Target, a transcription factor zinc-finger domain-containing protein from Streptomyces (possibly one domain of it): MAPVWPVCPCCEQMFVQVYRFKDGGEPFLLCTECEAFWWPDAVVGEGTALLLDDVVAERLGVADGRVWTGRTWSDVLEPQE
Starting binder, a nanobody (VHH) of 120 residues: QVQLQESGGGLVQAGGSLRLSCAASGSTDRLIWMGWYRQAPGKEREFVAGINDDGLTSYADSVKGRFTISRDNDTVYLQMNSLKPEDTAVYYCAAVYVGYYPPPVLRRYWGQGTQVTVSS

Co-folded model of the target and the binder:
Amino acid sequence: MAPVWPVCPCCEQMFVQVYRFKDGGEPFLLCTECEAFWWPDAVVGEGTALLLDDVVAERLGVADGRVWTGRTWSDVLEPQE
Amino acid sequence: QVQLQESGGGLVQAGGSLRLSCAASGSTDRLIWMGWYRQAPGKEREFVAGINDDGLTSYADSVKGRFTISRDNDTVYLQMNSLKPEDTAVYYCAAVYVGYYPPPVLRRYWGQGTQVTVSS
């Protein structure tokens, strides 16, 4: 099935997808190739992207280089069906 | 497009219970998430609980075990048990909508808020 979302404006390698954090909160948009991240209401564009590692670091209260030490993506986030 | 109407707020003694409701109307077939936030005077709005369209729930740590979110069609409920004075706030319903034009985005809608006051 064709994706509903556009190709990621940052890398042009993957469609933007809807994801959610397993510990709760609102769904968000993610490019799984370059890890560009957008909260709801953000205009999807290169200049508006956040980085997944920065968002997760802030959410978990850990240093950026430690985000994936001892954990994987599937421990923290999952696709919104 | 989407309107959210909260109800169920009020004054309750500490230890009591309240049940908030939020009915969504309009173009609700594209809602993928609904939830509750709250805002006490002088504080930032904070997440309370959420539920997505497949029933996955999430809660802020401060309310886990006391609050339960549930959904029936386009209405979401927040059952609040063992209420504490620090739960006093305006509670806002929120919904996330998938917009396709132009360009596709996630849009967030807010209700008007309902006051919850917990007296000691």

Every structure and every effect on binding described here comes from a prediction model, not from a laboratory test, and whether any of these designs binds in reality is unknown. Residues are numbered sequentially along each chain.

In the starting model, the nanobody covers a mixed surface. The target's apolar part comprises Trp5 and Pro6 near its N-terminus, Phe28 and Leu29 on a strand, and Pro27 and Pro40 in loops. Around it lie charged residues: Glu26 and Asp41 are acidic, Arg20 is basic. From the binder, CDR3 supplies Val96, Val98, Pro104 and Leu106 to the apolar part, while Arg108 forms a salt bridge with Glu26. Trp33 in CDR1 lies over Gly25, Glu26 and Pro27. In CDR2, Asp54 pairs with Arg20, Asp53 hydrogen-bonds to Gln80, and Ser58 sits against Gly24.

The mutant R107Y/R108Y replaces two neighbouring arginines near the end of CDR3, and its predicted affinity falls sharply, so the starting design remains the current lead. Arg107 only grazes the target's Asp41, but Arg108 pairs with Glu26, lies against Pro40 and hydrogen-bonds to Asp41 through its backbone. The model gives no reliable placement for either tyrosine. A likely reason is charge: tyrosine is neutral and cannot replace the salt bridge to Glu26.

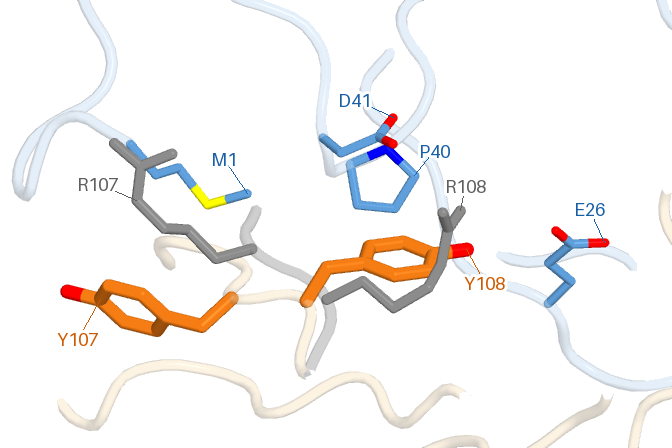
R107Y/R108Y in CDR3, with the target's Met1, Glu26, Pro40 and Asp41; the old side chains are gray, the new ones orange and the target's residues blue. Only one of the repeated predictions is pictured each time, with dashes for its possible hydrogen bonds; only those that persist from model to model count as bonds in the text.

D53T is a single substitution in CDR2, and its predicted affinity is essentially unchanged; the current lead stays as it is. Asp53 hydrogen-bonds to the target's Gln80, whereas Thr53 hardly meets it. Elsewhere, Pro104 exchanges Pro6 for Pro3. The hydrogen bond to Gln80 therefore seems to contribute little in this pose.

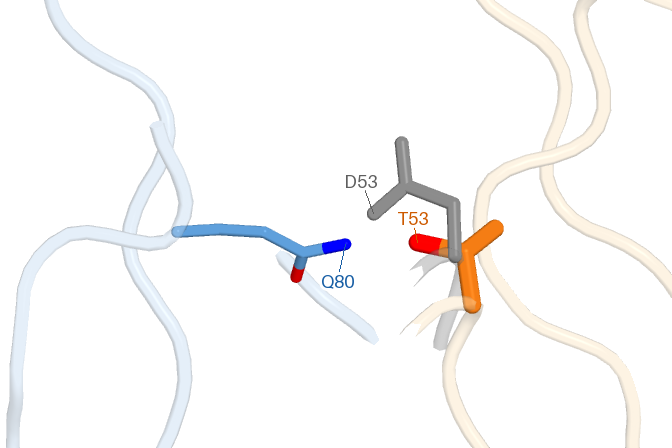
D53T in CDR2, beside the target's Gln80.

W33K/P104M/L106I changes one CDR1 residue and two CDR3 residues, and is predicted to bind far more weakly than the current lead, which is kept. Trp33 covers Gly25, Glu26 and Pro27 and hydrogen-bonds to the backbone of Gly25; Pro104 rests on Trp5 and Pro6; Leu106 reaches Trp5, Phe28, Leu29 and Pro40. None of the new side chains is placed with confidence. Lysine probably fills Trp33's place poorly, since it lacks the broad aromatic surface, but the three effects cannot be separated.

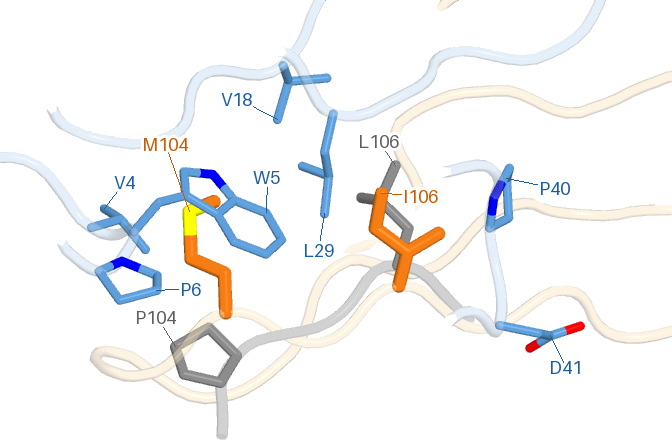
W33K/P104M/L106I, showing P104M and L106I laid onto the earlier pose, with the target's Val4, Trp5, Pro6, Val18, Leu29, Pro40 and Asp41.

L106A, a lone substitution in CDR3, is expected to hurt binding, and the current lead does not change. Leu106 touches Trp5, Phe28, Leu29 and Pro40, and its backbone pairs with that of Asp41. Ala106 has no dependable modelled position. Because nothing else changes, the loss belongs to this residue, and the simplest inference is size: alanine is too small to fill the apolar space leucine occupies.

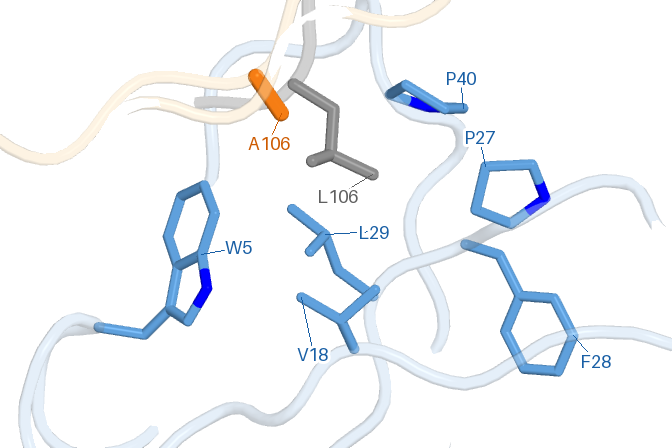
L106A in CDR3, with the target's Trp5, Val18, Pro27, Phe28, Leu29 and Pro40.

D53N/L56I/S58R/V96P combines three CDR2 substitutions with one in CDR3, and is predicted to bind worse; the current lead is retained. Asp53 bonds to Gln80, Leu56 lies against Arg20, Ser58 contacts Gly24 and the backbone of Gly25, and Val96 sits on Glu26, Pro27 and Pro40. The mutant's own contacts are not reliably modelled. The bulky, charged arginine at 58 may crowd the glycines that serine fits against, though no single change can be blamed.

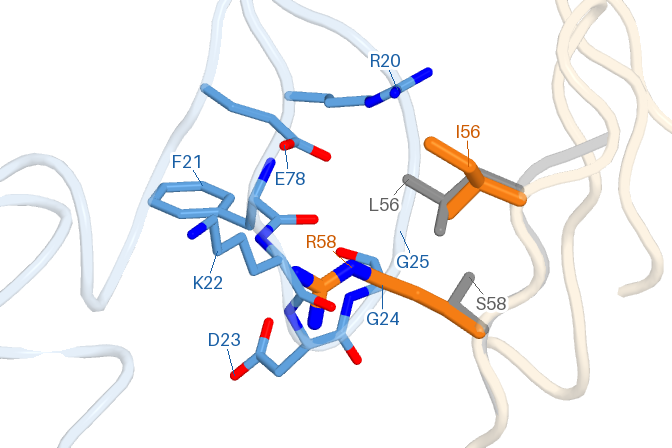
D53N/L56I/S58R/V96P, showing L56I and S58R laid onto the earlier pose, with the target's Arg20, Phe21, Lys22, Asp23, Gly24, Gly25 and Glu78.

With R108E, one CDR3 side chain reverses its charge, and predicted affinity drops steeply, leaving the current lead in place. Arg108 forms a salt bridge with Glu26, packs against Pro40 and bonds through its backbone to Asp41. Glu108 has no trustworthy placement. The effect is isolated here, and charge probably explains it: a glutamate would face the target's acidic Glu26 and Asp41.

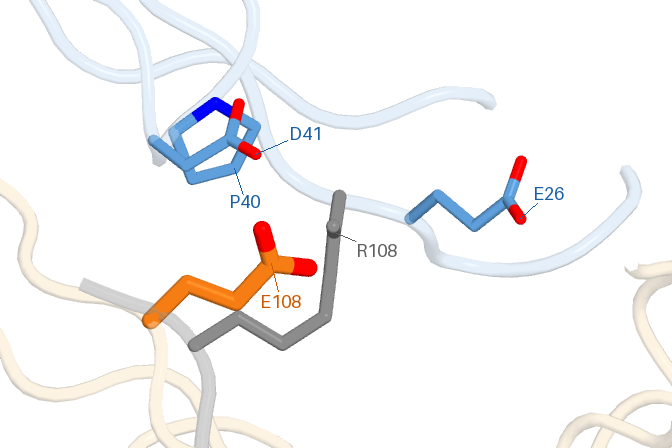
R108E in CDR3, with the target's Glu26, Pro40 and Asp41.

I32Q/L56R/R108Q places one substitution in each CDR, and is predicted to bind more weakly, so the current lead carries on unchanged. Ile32 covers Pro27, Leu56 lies against Arg20, and Arg108 holds the salt bridge to Glu26. The new contacts cannot be read with confidence. Glutamine at 108 is polar but uncharged, so losing that salt bridge is a plausible contributor; the shares of the other two changes remain unknown.

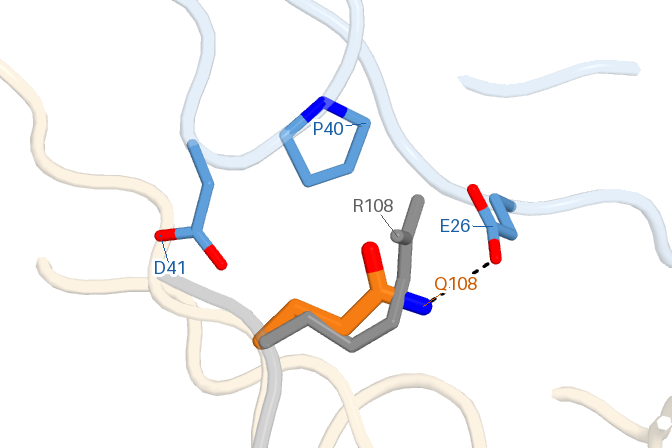
I32Q/L56R/R108Q, showing R108Q with the target's Glu26, Pro40 and Asp41.

P104V is a single CDR3 substitution; its predicted affinity rises, and it becomes the current lead. Pro104 rests on Trp5 and Pro6, whereas Val104 packs against Asp41 and Val43. Neighbours move too: Pro103 gains Val43 and a backbone pairing with Val44, Val105 reaches Trp5, and Leu106 gives up Trp5. Valine constrains the backbone less than proline does, which may let this stretch of CDR3 settle differently.

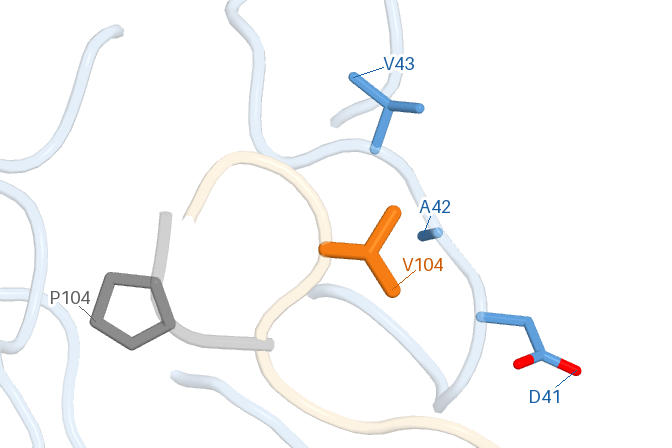
P104V in CDR3, the old binder laid onto the new pose, with the target's Asp41, Ala42 and Val43.

Built on that lead, L56P/L106S/R108F is predicted to bind far worse, and P104V remains the current lead. Leu56 now lies against Arg20 and Gly24, Leu106 fills the space by Phe28, Leu29 and Pro40, and Arg108 forms salt bridges with both Glu26 and Asp41. No replacement has a reliable pose. The mutant puts a small polar side chain in an apolar space and an uncharged ring beside two acids, a likely mismatch, although the three effects stay entangled.

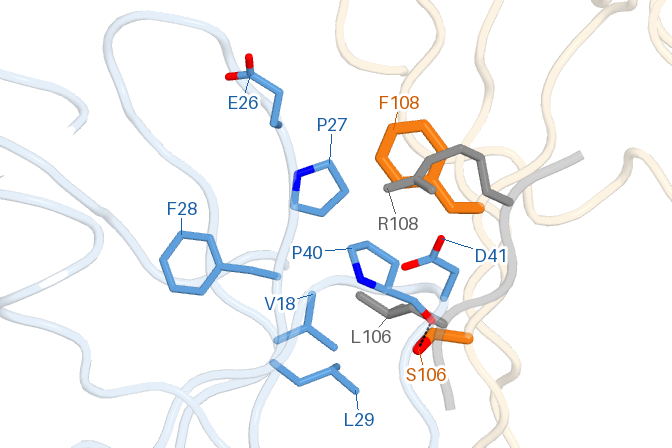
L56P/L106S/R108F, showing L106S and R108F with the target's Val18, Glu26, Pro27, Phe28, Leu29, Pro40 and Asp41.

I32L/P103V pairs a CDR1 substitution with one in CDR3; it is predicted to bind more tightly and is the new current lead. Ile32 packs on Pro27 and bonds through its backbone to Gln80; Leu32 packs on both. Pro103 sits by Val43, while Val103 lies on Val4 and Pro6. The whole pose shifts. Arg30 gains a hydrogen bond to the backbone of Glu81 and Asp53 a salt bridge with Arg20, while Leu56 leaves Arg20 and Ser58 loses the backbone of Gly25. Both positions stay apolar, which suits their surroundings, but the gain cannot be divided between them.

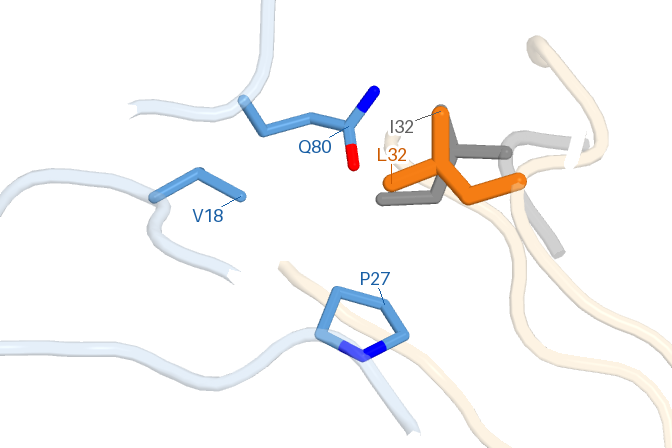
I32L/P103V, showing I32L with the target's Val18, Pro27 and Gln80.

W33R/D54E/T57K/V96H spans all three CDRs, and its predicted affinity falls sharply; the current lead stands. Trp33 covers Gly25, Glu26 and Pro27, Asp54 pairs with Arg20, Thr57 only brushes Asp23, and Val96 sits on Pro27 and Pro40. The new side chains are not confidently placed. Losing Trp33's aromatic surface is again a plausible cause, but nothing isolates it.

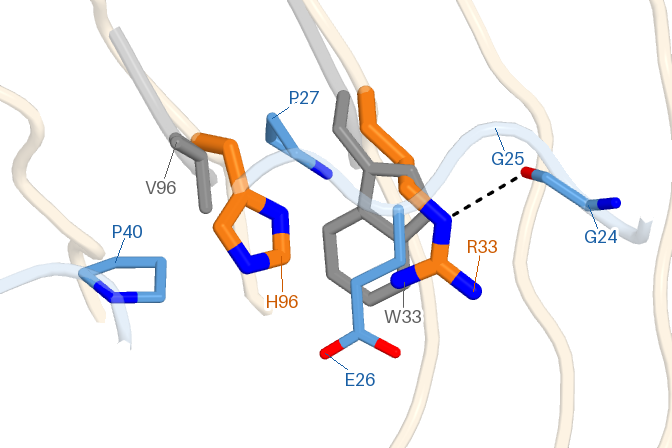
W33R/D54E/T57K/V96H, showing W33R and V96H with the target's Gly24, Gly25, Glu26, Pro27 and Pro40.

L106R/R108S alters two CDR3 positions and is expected to hurt binding badly, so the current lead is kept. In that lead, Leu106 is surrounded by Val18, Pro27, Phe28, Leu29 and Pro40, and Arg108 pairs with Glu26 and Asp41. Neither new residue is reliably modelled. The mutant moves positive charge into the apolar pocket and removes it from beside the acids, probably the reverse of what each place suits.

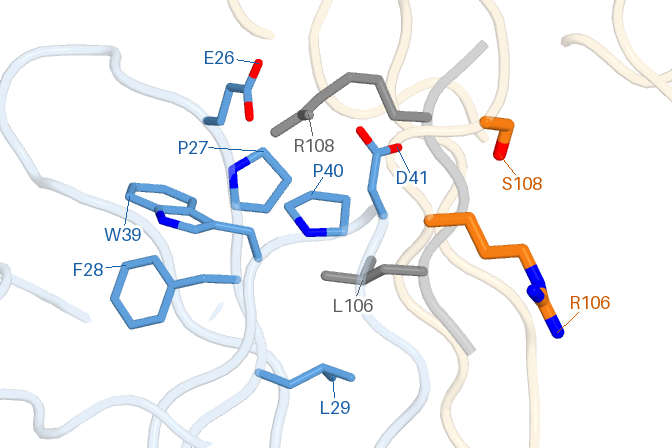
L106R/R108S laid onto the earlier pose, with the target's Glu26, Pro27, Phe28, Leu29, Trp39, Pro40 and Asp41.

S58D/G99S/P102G joins one CDR2 substitution to two in CDR3; it is predicted to bind better and takes over as the current lead. Ser58 hydrogen-bonds to the backbone of Gly24, whereas Asp58 still lies on Gly24 and adds a salt bridge with Arg59. Residue 99 has no steady target contact before or after, and residue 102 keeps its backbone pairing with Val4. Val104 gains Pro3, while Tyr101 loses its contacts with Met1, Ala2 and Pro3. The new opposite-charge pair is the clearest candidate for the gain, not a proven one.

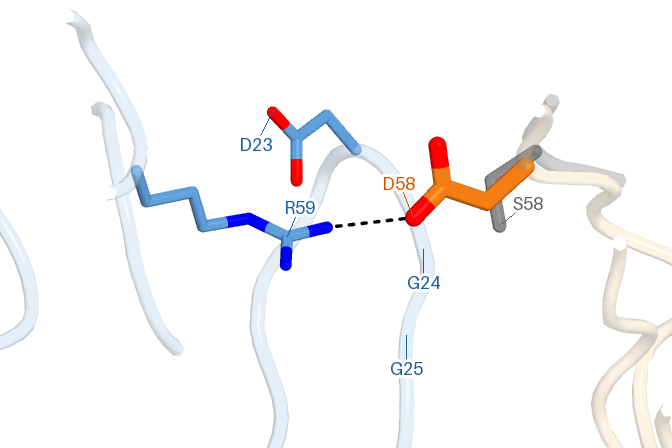
S58D/G99S/P102G, showing S58D with the target's Asp23, Gly24, Gly25 and Arg59.

W33P/Y100F changes an aromatic residue in CDR1 and another in CDR3, and is predicted to bind much more weakly; the current lead persists. Trp33 lies over Gly25, Glu26 and Pro27, and Tyr100 packs on Trp5. The mutant has no dependable pose. Proline removes Trp33's aromatic ring, whereas phenylalanine keeps the ring at 100 and loses only a hydroxyl, so position 33 is the likelier source, though untested alone.

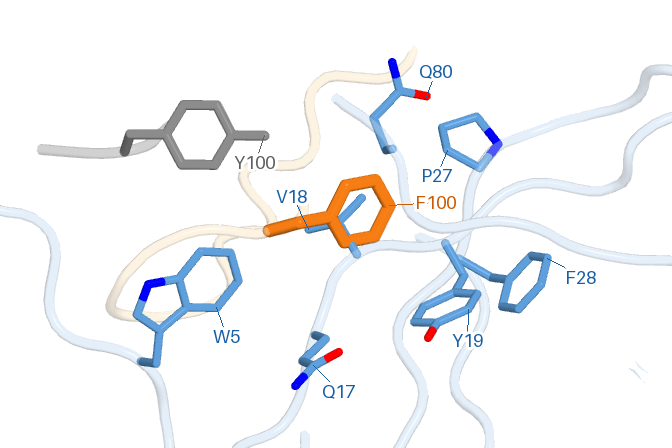
W33P/Y100F, showing Y100F laid onto the earlier pose, with the target's Trp5, Gln17, Val18, Tyr19, Pro27, Phe28 and Gln80.

For L56I/V98G/R108T, with one substitution in CDR2 and two in CDR3, predicted affinity falls a long way, and the current lead holds. Leu56 sits by Asp23 and Gly24, Val98 scarcely meets Val18, and Arg108 pairs with Glu26 and Asp41 while lying on Pro40. The replacements are not placed reliably. Threonine is short and neutral, so it probably leaves both acids unpaired; the other changes may add to the loss.

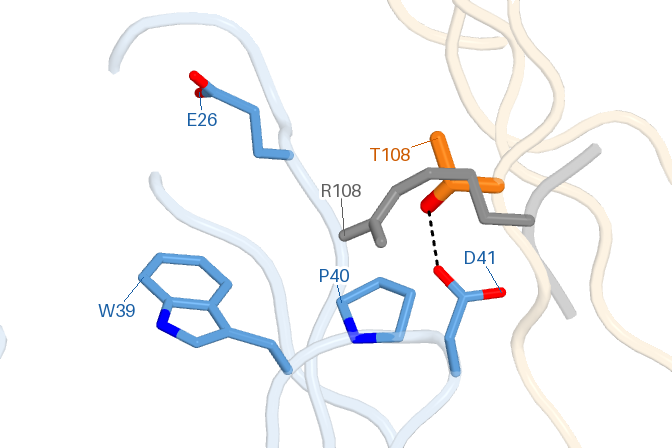
L56I/V98G/R108T, showing R108T with the target's Glu26, Trp39, Pro40 and Asp41.

D54R/D58E/L106F substitutes two acids in CDR2 and a leucine in CDR3; it is predicted to bind far worse, and the current lead survives. Asp54 pairs with Arg20, while Arg54 puts like charge beside it. Glu58 keeps the salt bridge with Arg59 but leaves Gly24. Phe106 touches the same five residues as Leu106, so the contacts reveal no fault there, and Val103 loses Val4. Repulsion at Arg20 is the plainest explanation, but it is not isolated.

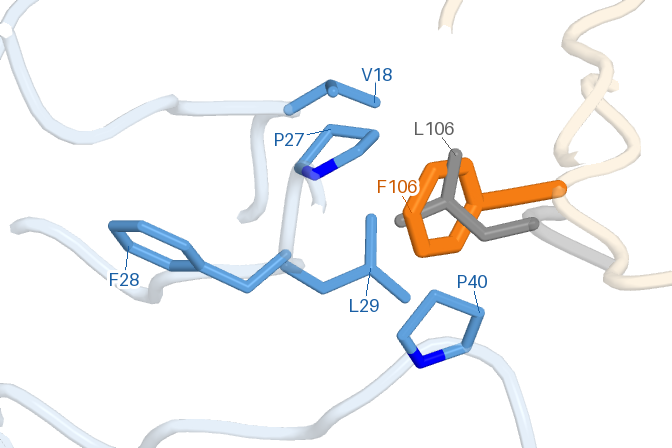
D54R/D58E/L106F, showing L106F with the target's Val18, Pro27, Phe28, Leu29 and Pro40.

N52D/L56R/Y101S/V103W has two substitutions in CDR2 and two in CDR3; its predicted affinity rises, and it becomes the current lead. Leu56 lies on Asp23 and Gly24, whereas Arg56 forms a salt bridge with Glu78 and contacts Lys22, despite lying near the like-charged Arg20. Asp52 touches Arg20 and Gly24 lightly, and Ser101 only grazes Met1, as Tyr101 does. Trp103 keeps Val4 and Pro6 and adds Trp5. Asp53 loses its hydrogen bond to Gln80. The new salt bridge and the larger aromatic surface may both help, in unknown proportion.

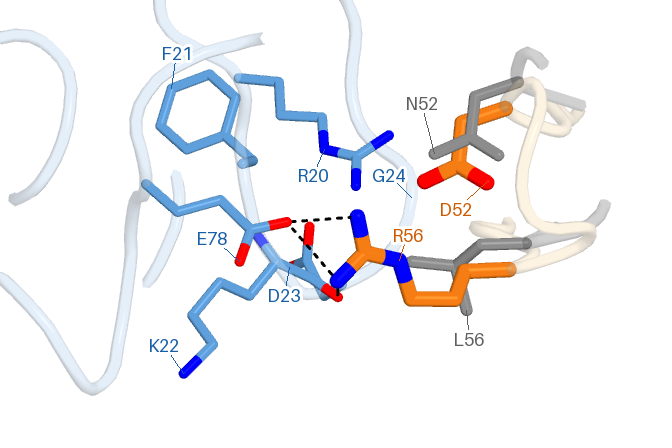
N52D/L56R/Y101S/V103W, showing N52D and L56R with the target's Arg20, Phe21, Lys22, Asp23, Gly24 and Glu78.

This last mutant is the best design overall, and is predicted to bind far more tightly than the starting nanobody. It carries I32L, N52D, L56R, S58D, G99S, Y101S, P102G, P103W and P104V.
Best design: QVQLQESGGGLVQAGGSLRLSCAASGSTDRLLWMGWYRQAPGKEREFVAGIDDDGRTDYADSVKGRFTISRDNDTVYLQMNSLKPEDTAVYYCAAVYVSYSGWVVLRRYWGQGTQVTVSS

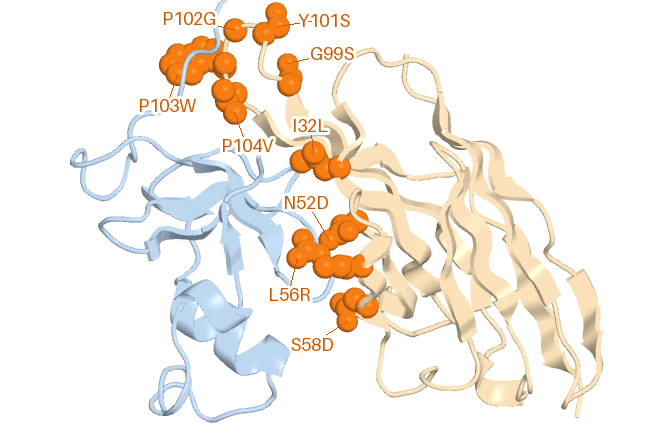
The whole complex, with the target in pale blue, the binder in pale orange, and the side chains that differ from the start as orange spheres.

The predictions favor a binder that matches this target's apolar centre and its charged rim separately. Position 106 wants leucine: alanine alone is predicted to weaken binding, and isoleucine, serine, arginine and phenylalanine all occur in losing combinations. Position 108 wants arginine, facing Glu26 and Asp41; glutamate alone is strongly unfavorable, and every neutral replacement appears in a mutant that loses. Trp33 is best left in place, since lysine, arginine and proline each accompany a large predicted loss, though never alone.

Toward the basic residues, acids look suitable. Asp54 faces Arg20, and neither glutamate nor arginine there appears in a successful mutant. Asp58 can pair with Arg59. Position 53 tolerates threonine in the starting pose, but Asp53 later pairs with Arg20, so that tolerance may not carry over. Arginine at 56 depends on context: it occurs in one losing and one winning combination, and its modelled partner in the latter is Glu78.

Near the target's N-terminus, valine at 104 is the one gain traced to a single substitution. An apolar or aromatic residue at 103, and leucine at 32 against Pro27, belong to winning combinations and remain reasonable, unproven choices. What to avoid is clearest at the centre: small or polar side chains in the leucine pocket, and negative charge facing Glu26 and Asp41.